The starting design was a 112-residue nanobody set against a monoamine oxidase from Paracoccaceae, possibly just one domain of that enzyme. All structures and binding outcomes here were computed, and none was measured.

Target sequence: MSLFYEDVQTGASYTTPVHRITETDIADFCRLTRDHHPLHTDAAYARGAGFPGLIAHGLYGLALMEGLKTELHLYDESSIASLGWDKVRFRTPLLANDIVHVEMDFVAKRESRGRGVVTEAVRLMRGADVVMDAEHVSLIRIRG

Starting nanobody: EVQLVESGGGLVQAGGSLRLSCVASGITISGNNMAWYRQPPGNERDWVATISDVFTLYADSVKGRFTVSRDNAKNTLYLQMNSLEPEDTATYYCWDAKNKIWGQGTLVTVSS

Structure prediction before any mutation:
């Protein structure tokens, strides 16, 4: 069901299915972004830095939060644009083989120039641990 | 002399607790990524936990039971181990990632 501005309920919460982060995913992100830091490419280097193995980029976690949210199909017919991300905090490293999911809440909405501006509180979770969190601002259609 | 010295190991009953210490000399651990590893008898050295100035991270097998911490004034890394299980039996080592040095290890034996 696609949510238009009127359908958004402040305080409503959503949870995605789980997703396992793979070394292939991390390598693809290195290729796409050109960030080949050895923490992401060399397991021995990462272990030398005190990690159990390869770590994912913090920005991969941010991108994944949005990707997993889109699988909830909340805005398929209503989305106009993403207006940005605020208050991004990387709390713990994201590791290869982590099993994660996204939790999000609608925290505010306002009408602006005939369109809806929706603020989402978004968290990337590893079990009960918060790996990172942010606010996402979506621009969506008003049904009318 | 530059070294890391672990202590606090011993024999403990399942369900019990131990606190391991790793005292650094000749180097300062403040600001370094420090880690605990363990080597079960006849097995490879496994990662247990990492501490930095900004985060802590735990292996799934110890999460909720073990707590890593450090006291920069005493130049000492700690591992508080609660609800110990026989599979926690291992020699425990501390690791300083900046200086690339291991401690000598301290043996923990958990009996059922």
């Amino acid at each position: 069901m696609s949510l238009f501005y009127e359908d958004v309920q402040t305080g409503a919460s959503y949870t995605t299915p789980v997703h396992r982060i793979t070394e292939t995913d991390i390598a693809d992100f290195c290729r796409l972004t050109r960030d080949h830091h050895p923490l992401h490419t060399d397991a021995a280097y990462a272990r030398g830095a005190g990690f159990p193995g390869l770590i994912a980029h913090g920005l991969y976690g941010l991108a994944l939060m949005e990707g997993l949210k889109t699988e909830l199909h909340l805005y398929d017919e209503s989305s106009i644009a993403s207006l940005g991300w605020d208050k991004v905090r990387f709390r713990t490293p994201l590791l290869a083989n982590d099993i994660v999911h996204v939790e999000m809440d609608f925290v505010a909405k306002r009408e602006s120039r005939g369109r809806g501006v929706v603020t989402e509180a978004v968290r990337l979770m590893r079990g009960a641990d918060v790996v990172m969190d942010a606010e996402h601002v979506s621009l969506i259609r008003i049904r009318g | 002399e530059v070294q890391l010295v672990e202590s606090g190991g011993g024999l403990v009953q399942a369900g019990g607790s131990l606190r391991l210490s790793c005292v650094a000399s000749g180097i300062t651990i403040s600001g370094n990524n420090m880690a605990w590893y363990r080597q079960p008898p006849g097995n490879e050295r496994d990662w247990v936990a990492t501490i930095s100035d900004v985060f802590t991270l735990y292996a799934d097998s110890v999460k909720g039971r073990f707590t890593v911490s450090r006291d920069n004034a005493k130049n000492t890394l700690y591992l508080q181990m609660n609800s110990l299980e026989p599979e926690d039996t291992a020699t425990y080592y501390c690791w300083d990632a900046k200086n690339k040095i291991w401690g000598q290890g301290t043996l923990v034996t958990v009996s059922s």

Numbering runs sequentially along each chain and follows no antibody scheme. The nanobody sat on a helix end and its adjoining loop, target residues 47 to 52, and on a second loop around target P93. Binder N33 in CDR1, T50 in CDR2 and K100 in CDR3 hydrogen-bonded to the backbone of target A49, G50 and G48, respectively, while binder A97 rested against target A49. Binder F55 and L57 in CDR2 covered target F51 and P93. In the framework, W47 lay against target P52, and K63 formed a salt bridge with target D129 near the like-charged target R126.

Each variant was built on the parent, the best design up to that point. Edits always refer to the binder.

The first variant was F55I/A97N. Binder F55 had lain across target F51 and P93, and A97 against target A49. The modeled complex suggested much looser binding than the parent's. The nanobody could not be placed with confidence, so no new contacts could be read. Losing a flat ring and putting a polar amide at a small nonpolar contact were both plausible costs.

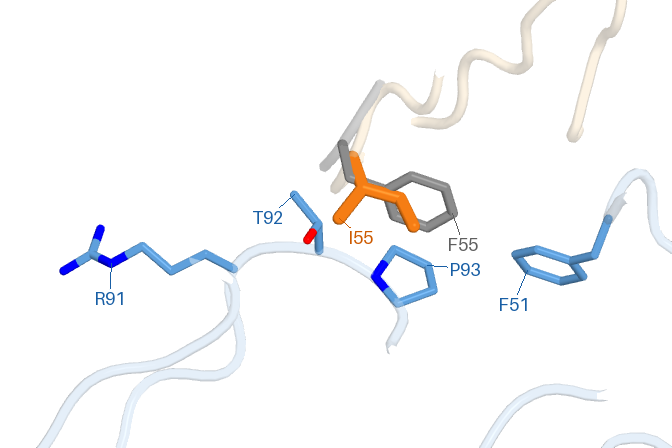
F55I laid onto the parent's pose near target F51, R91, T92 and P93, with the old side chain gray, the new one orange and target residues blue. Only one of the repeated predictions is pictured each time, with dashes for its possible hydrogen bonds; the text goes by what most predictions agree on, which may be fewer bonds.

Next came A35T/W95Y. Binder A35 in CDR1 had only grazed target G50, and W95 in CDR3 had brushed target R47, G48 and G50. For this variant, the interface was predicted to bind better, and it became the parent. Y95 hydrogen-bonded to the backbone of target G48 and sat against that residue. T35 stayed marginal, and binder T50 lost its packing against target G50. Glycine leaves its backbone exposed, which may suit a ring tipped with a hydroxyl, although the two edits were not separated.

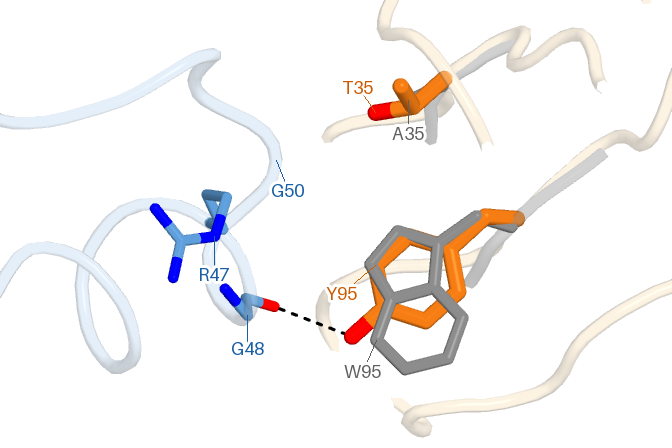
W95Y and A35T beside target R47, G48 and G50.

L57Y/Y95F changed two contact residues. Binder L57 had nestled against target F51, P93 and L95, and Y95 had held its bond to target G48. Per the predictions, the pair appeared to compromise binding severely, and no reliable pose emerged. Phenylalanine lacks the hydroxyl that probably made that bond, and tyrosine may have been too long for the leucine's place.

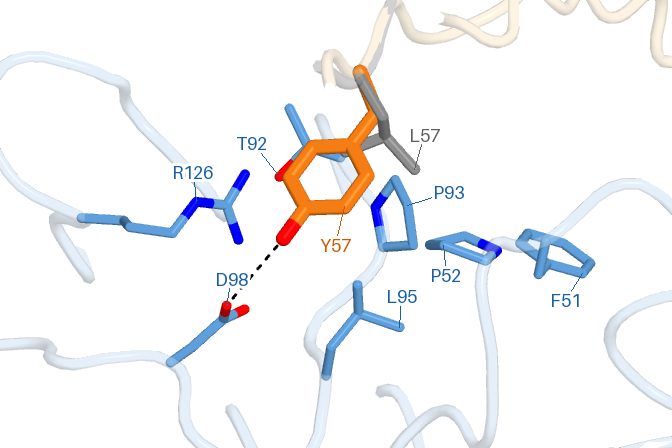
L57Y among target F51, P52, P93 and L95.

N33T/L57F/Y95D replaced the binder's hydrogen-bonding partners for target A49 and G48, along with the leucine between the two target loops. The bottom line was far poorer predicted binding, with the placement left uncertain. Threonine and aspartate are polar, but they are shorter than the residues they replaced and may not have reached the target backbone.

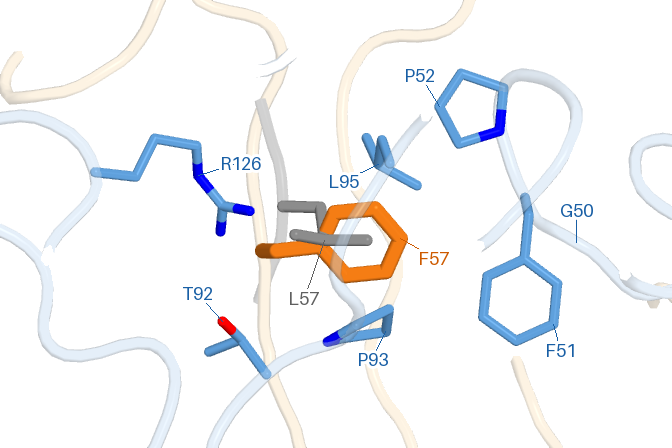
L57F near target F51, P52, P93 and L95.

In F55M/Y95Q, the outgoing binder F55 had touched target F51, T92 and P93, and Y95 had engaged target G48. These edits likely disfavored complex formation, by a wide computed margin, and gave no trustworthy pose. Methionine remained hydrophobic and glutamine could still donate a hydrogen bond, so the loss of two rigid rings was a possible explanation.

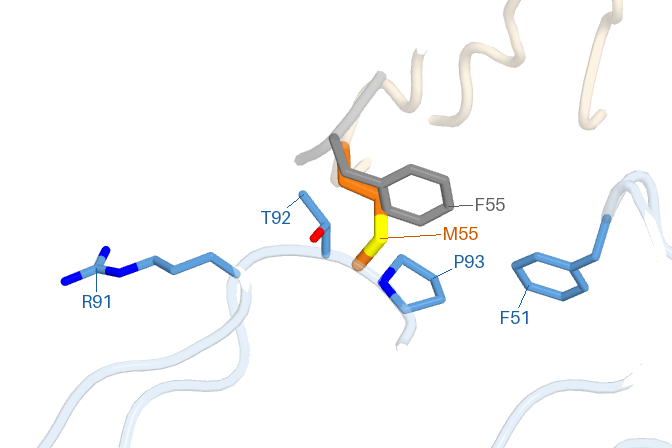
F55M facing target F51, R91, T92 and P93.

V54F/F55W/K98G altered CDR2 and CDR3. Binder V54 had skimmed target R91, F55 had covered target F51, T92 and P93, and K98 had made no lasting contact. Against the target, this variant performed better than the parent in the prediction, and all three edits were carried forward. W55 met the same three residues, F54 still only skimmed target R91, and G98 made no steady contact. The broader indole may have covered the patch more fully, but the contacts did not reveal which edit mattered.

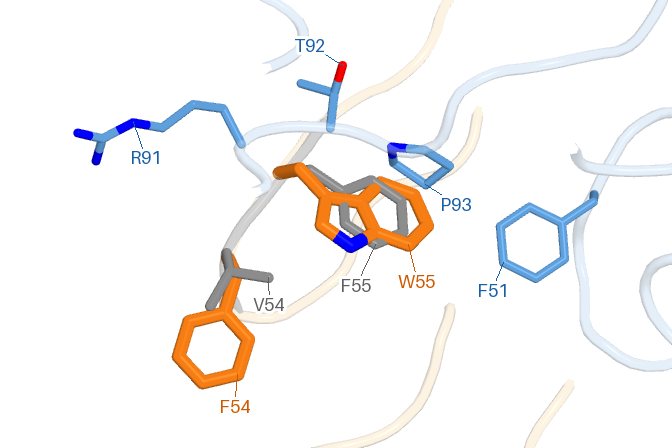
F55W and V54F next to target F51, R91, T92 and P93.

W55I/K100Q exchanged that tryptophan on target F51, T92 and P93, and the lysine bonded to the backbone of target G48. The modeled complex pointed to greatly loosened binding, and its geometry was unreliable. A compact, branched isoleucine probably could not cover what the indole had, though the glutamine may have contributed.

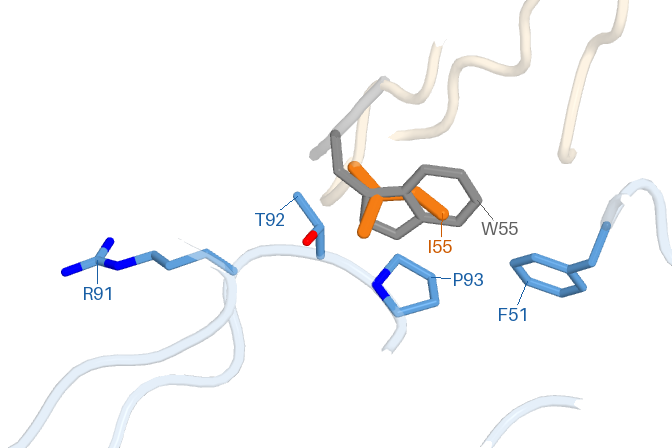
W55I with target F51, R91, T92 and P93.

T50D/Y95T/K100S touched three backbone hydrogen bonds, from binder T50 to target G50 and from binder Y95 and K100 to target G48. For this variant, the interface was expected to bind far worse, and the model found no dependable arrangement. The shorter residues at 95 and 100 may have fallen short of their partner. Aspartate at 50 would also be a poor match for any backbone carbonyl nearby, since it normally cannot donate a hydrogen bond.

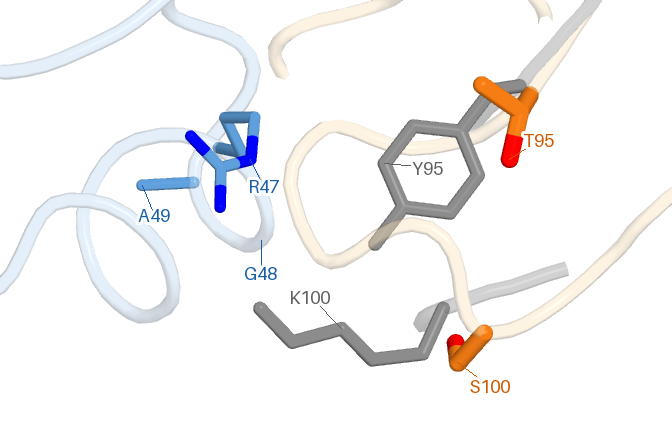
K100S and Y95T laid onto the parent's pose near target R47, G48 and A49.

In T35D/W55F, binder T35 had been at the fringe of target G50, and W55 on target F51, T92 and P93. The pair appeared to compromise predicted binding heavily, leaving the pose in doubt. Phenylalanine at 55 had supported a pose in earlier parents, so suspicion fell on the aspartate, whose charge might have been partly buried. The variant did not isolate it.

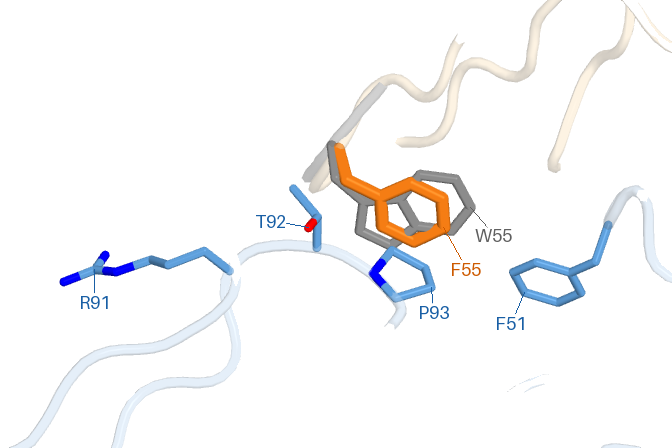
W55F laid onto the parent's pose by target F51, R91, T92 and P93.

T56Y/L57F changed neighbors in CDR2. Binder T56 had lightly touched target T92, and L57 had fitted against target F51, P93 and L95. The bottom line was much poorer modeled binding, though here the contacts could be read. Y56 stayed peripheral. F57 kept target F51 and P93 but traded target L95 for P52, and binder W55 lost its packing on target T92. The larger ring seemed to fit differently and may have disturbed the tryptophan, so more hydrophobic bulk did not ensure a better fit.

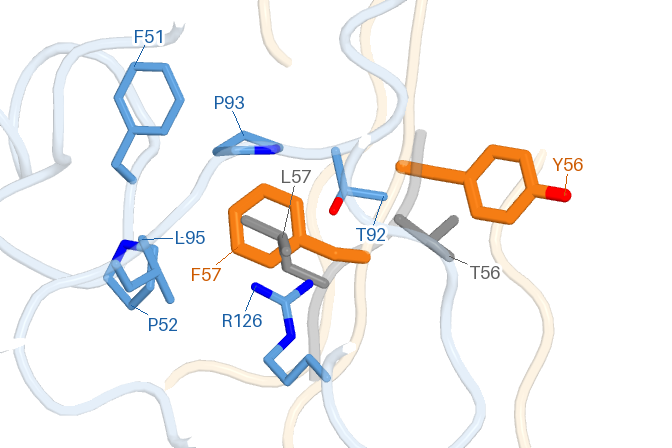
L57F and T56Y near target F51, P52, T92, P93 and L95.

W55I/L57M replaced both binder residues that shared target F51 and P93. The edits likely disfavored complex formation strongly, according to the model, which settled on no clear pose. Both replacements were nonpolar, which suggested that this patch needed a particular shape as well as hydrophobicity.

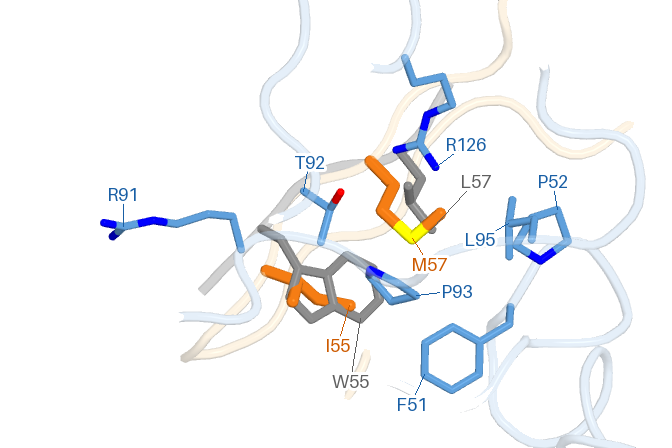
L57M and W55I around target F51, T92, P93 and L95.

W55A/L57F revisited the same pair, which together had spanned target F51, T92, P93 and L95. Against the target, the variant was predicted to perform far worse than the parent, and its position could not be established. Alanine removed nearly all of the side chain at 55, and a ring at 57 apparently could not make up for it.

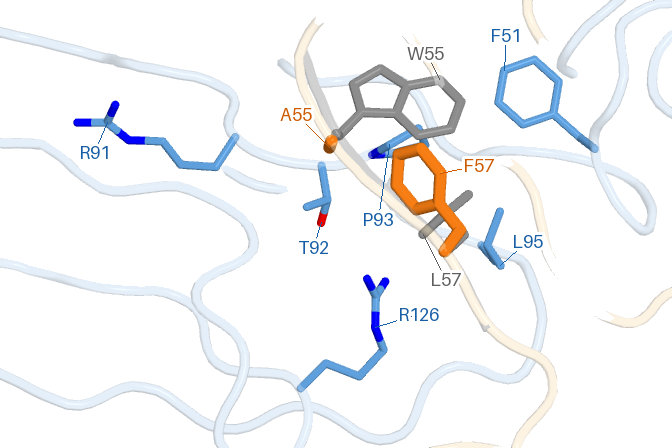
L57F and W55A laid onto the parent's pose near target F51, T92, P93 and L95.

T35A/S52G restored the original alanine at 35 and trimmed a CDR2 serine. Binder T35 had made only glancing contact with target G50, and S52 had no persistent partner. The modeled complex suggested tighter binding, and this variant became the parent. Neither new residue gained a contact, but binder Y95 recovered its packing against target G48, which had lapsed in the previous parent. Smaller side chains may have let the surfaces settle closer. The result also showed that this design did not need threonine at 35.

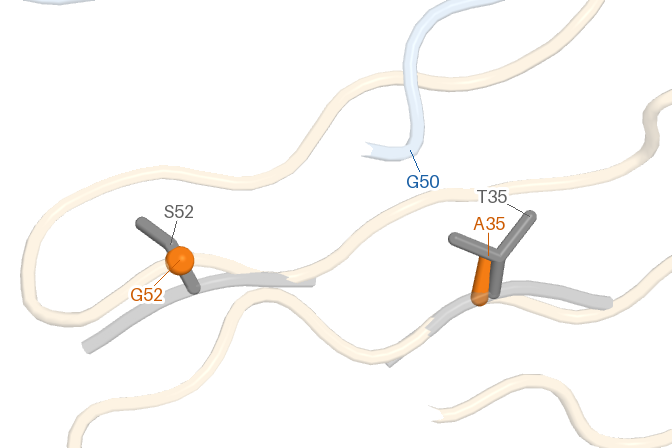
T35A and S52G with target G50.

In L57N/Y95N/A97F, binder L57 had contacted target F51, P93 and L95, Y95 had bonded to and leaned on target G48, and A97 had met target A49. For this variant, the computed interface bound far worse, with no credible pose. Each edit had a possible cost: a polar amide on a hydrophobic patch, a shorter reach toward the backbone, and a large ring where a methyl had fitted.

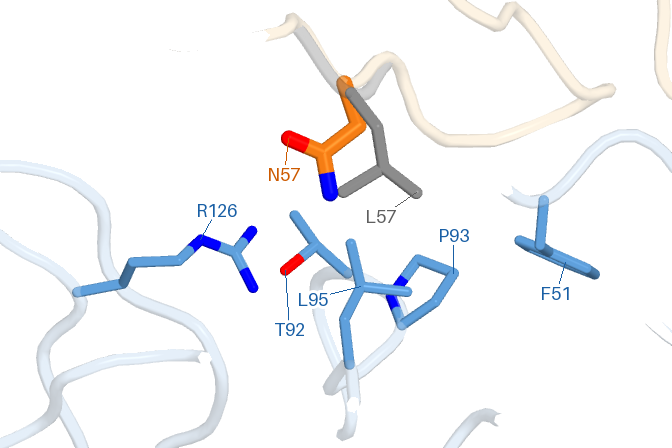
L57N laid onto the parent's pose near target F51, P93 and L95.

N33M/W55Y/K100H removed the binder asparagine bonded to target A49, the tryptophan on target F51, T92 and P93, and a lysine that by then only brushed target G48. Per the predictions, the edits appeared to compromise binding badly, and the placement was unresolved. Tyrosine kept a ring at 55, but methionine could not reproduce the hydrogen bonding of an amide, making N33M a plausible contributor.

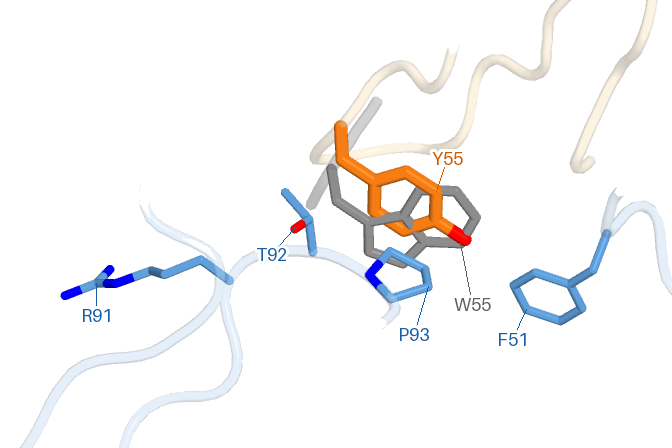
W55Y alongside target F51, R91, T92 and P93.

A35I/T50L/Y95L put aliphatic side chains around the target's two glycines. Binder A35 had grazed target G50, while T50 and Y95 had each combined a backbone hydrogen bond with close packing, on target G50 and G48 respectively. The bottom line was far poorer predicted binding and no well-defined pose. Two hydroxyls were gone, and the added bulk at 35 and 50 may have crowded the target loop.

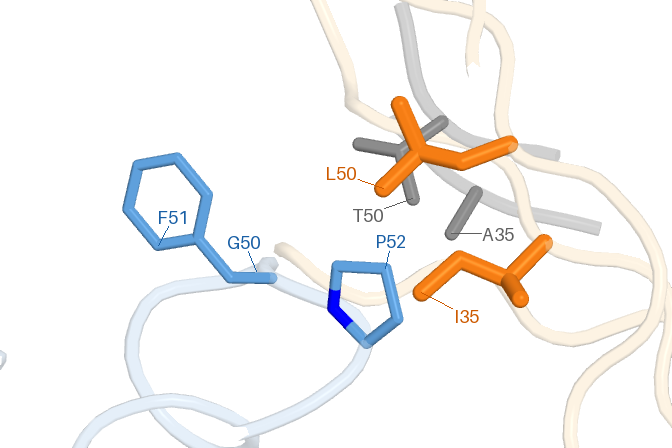
T50L and A35I near target G50, F51 and P52.

The best design overall came from the T35A/S52G variant and carried S52G/V54F/F55W/W95Y/K98G relative to the start. Its predicted binding was far better than the starting design's, and its interface was modeled with confidence.

Final nanobody: EVQLVESGGGLVQAGGSLRLSCVASGITISGNNMAWYRQPPGNERDWVATIGDFWTLYADSVKGRFTVSRDNAKNTLYLQMNSLEPEDTATYYCYDAGNKIWGQGTLVTVSS

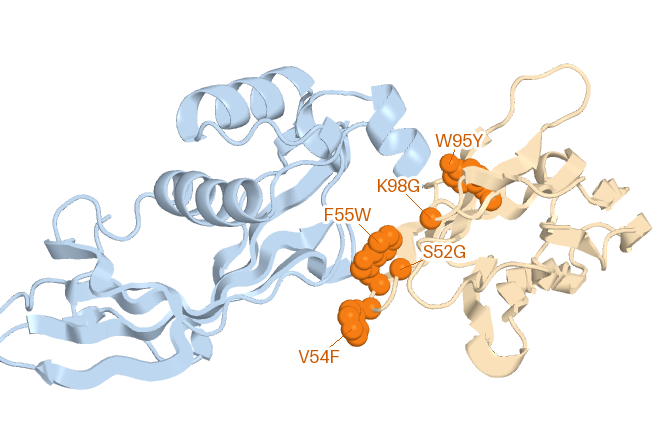
The whole final complex, with the target pale blue, the binder pale orange and the side chains that differ from the start as orange spheres.

Every variant combined edits, so the preferences at individual positions remain inferences. Along target G48, A49 and G50, the predictions favored hydrogen-bonding partners for the exposed backbone: tyrosine at binder 95, asparagine at 33 and threonine at 50, with small alanines at 35 and 97. Over target F51, T92, P93 and L95, they favored a broad aromatic at binder 55, preferably tryptophan, beside leucine at 57. Binder W47 on target P52 and K63 near target D129 persisted but were never varied, and the glycines at 52 and 98 and the phenylalanine at 54 had no clear contact role. The predictions argued against non-aromatic residues at 55, replacing the leucine at 57, giving up the tyrosine at 95, and adding acidic or bulky side chains at 35 and 50 beside the target's glycine loop.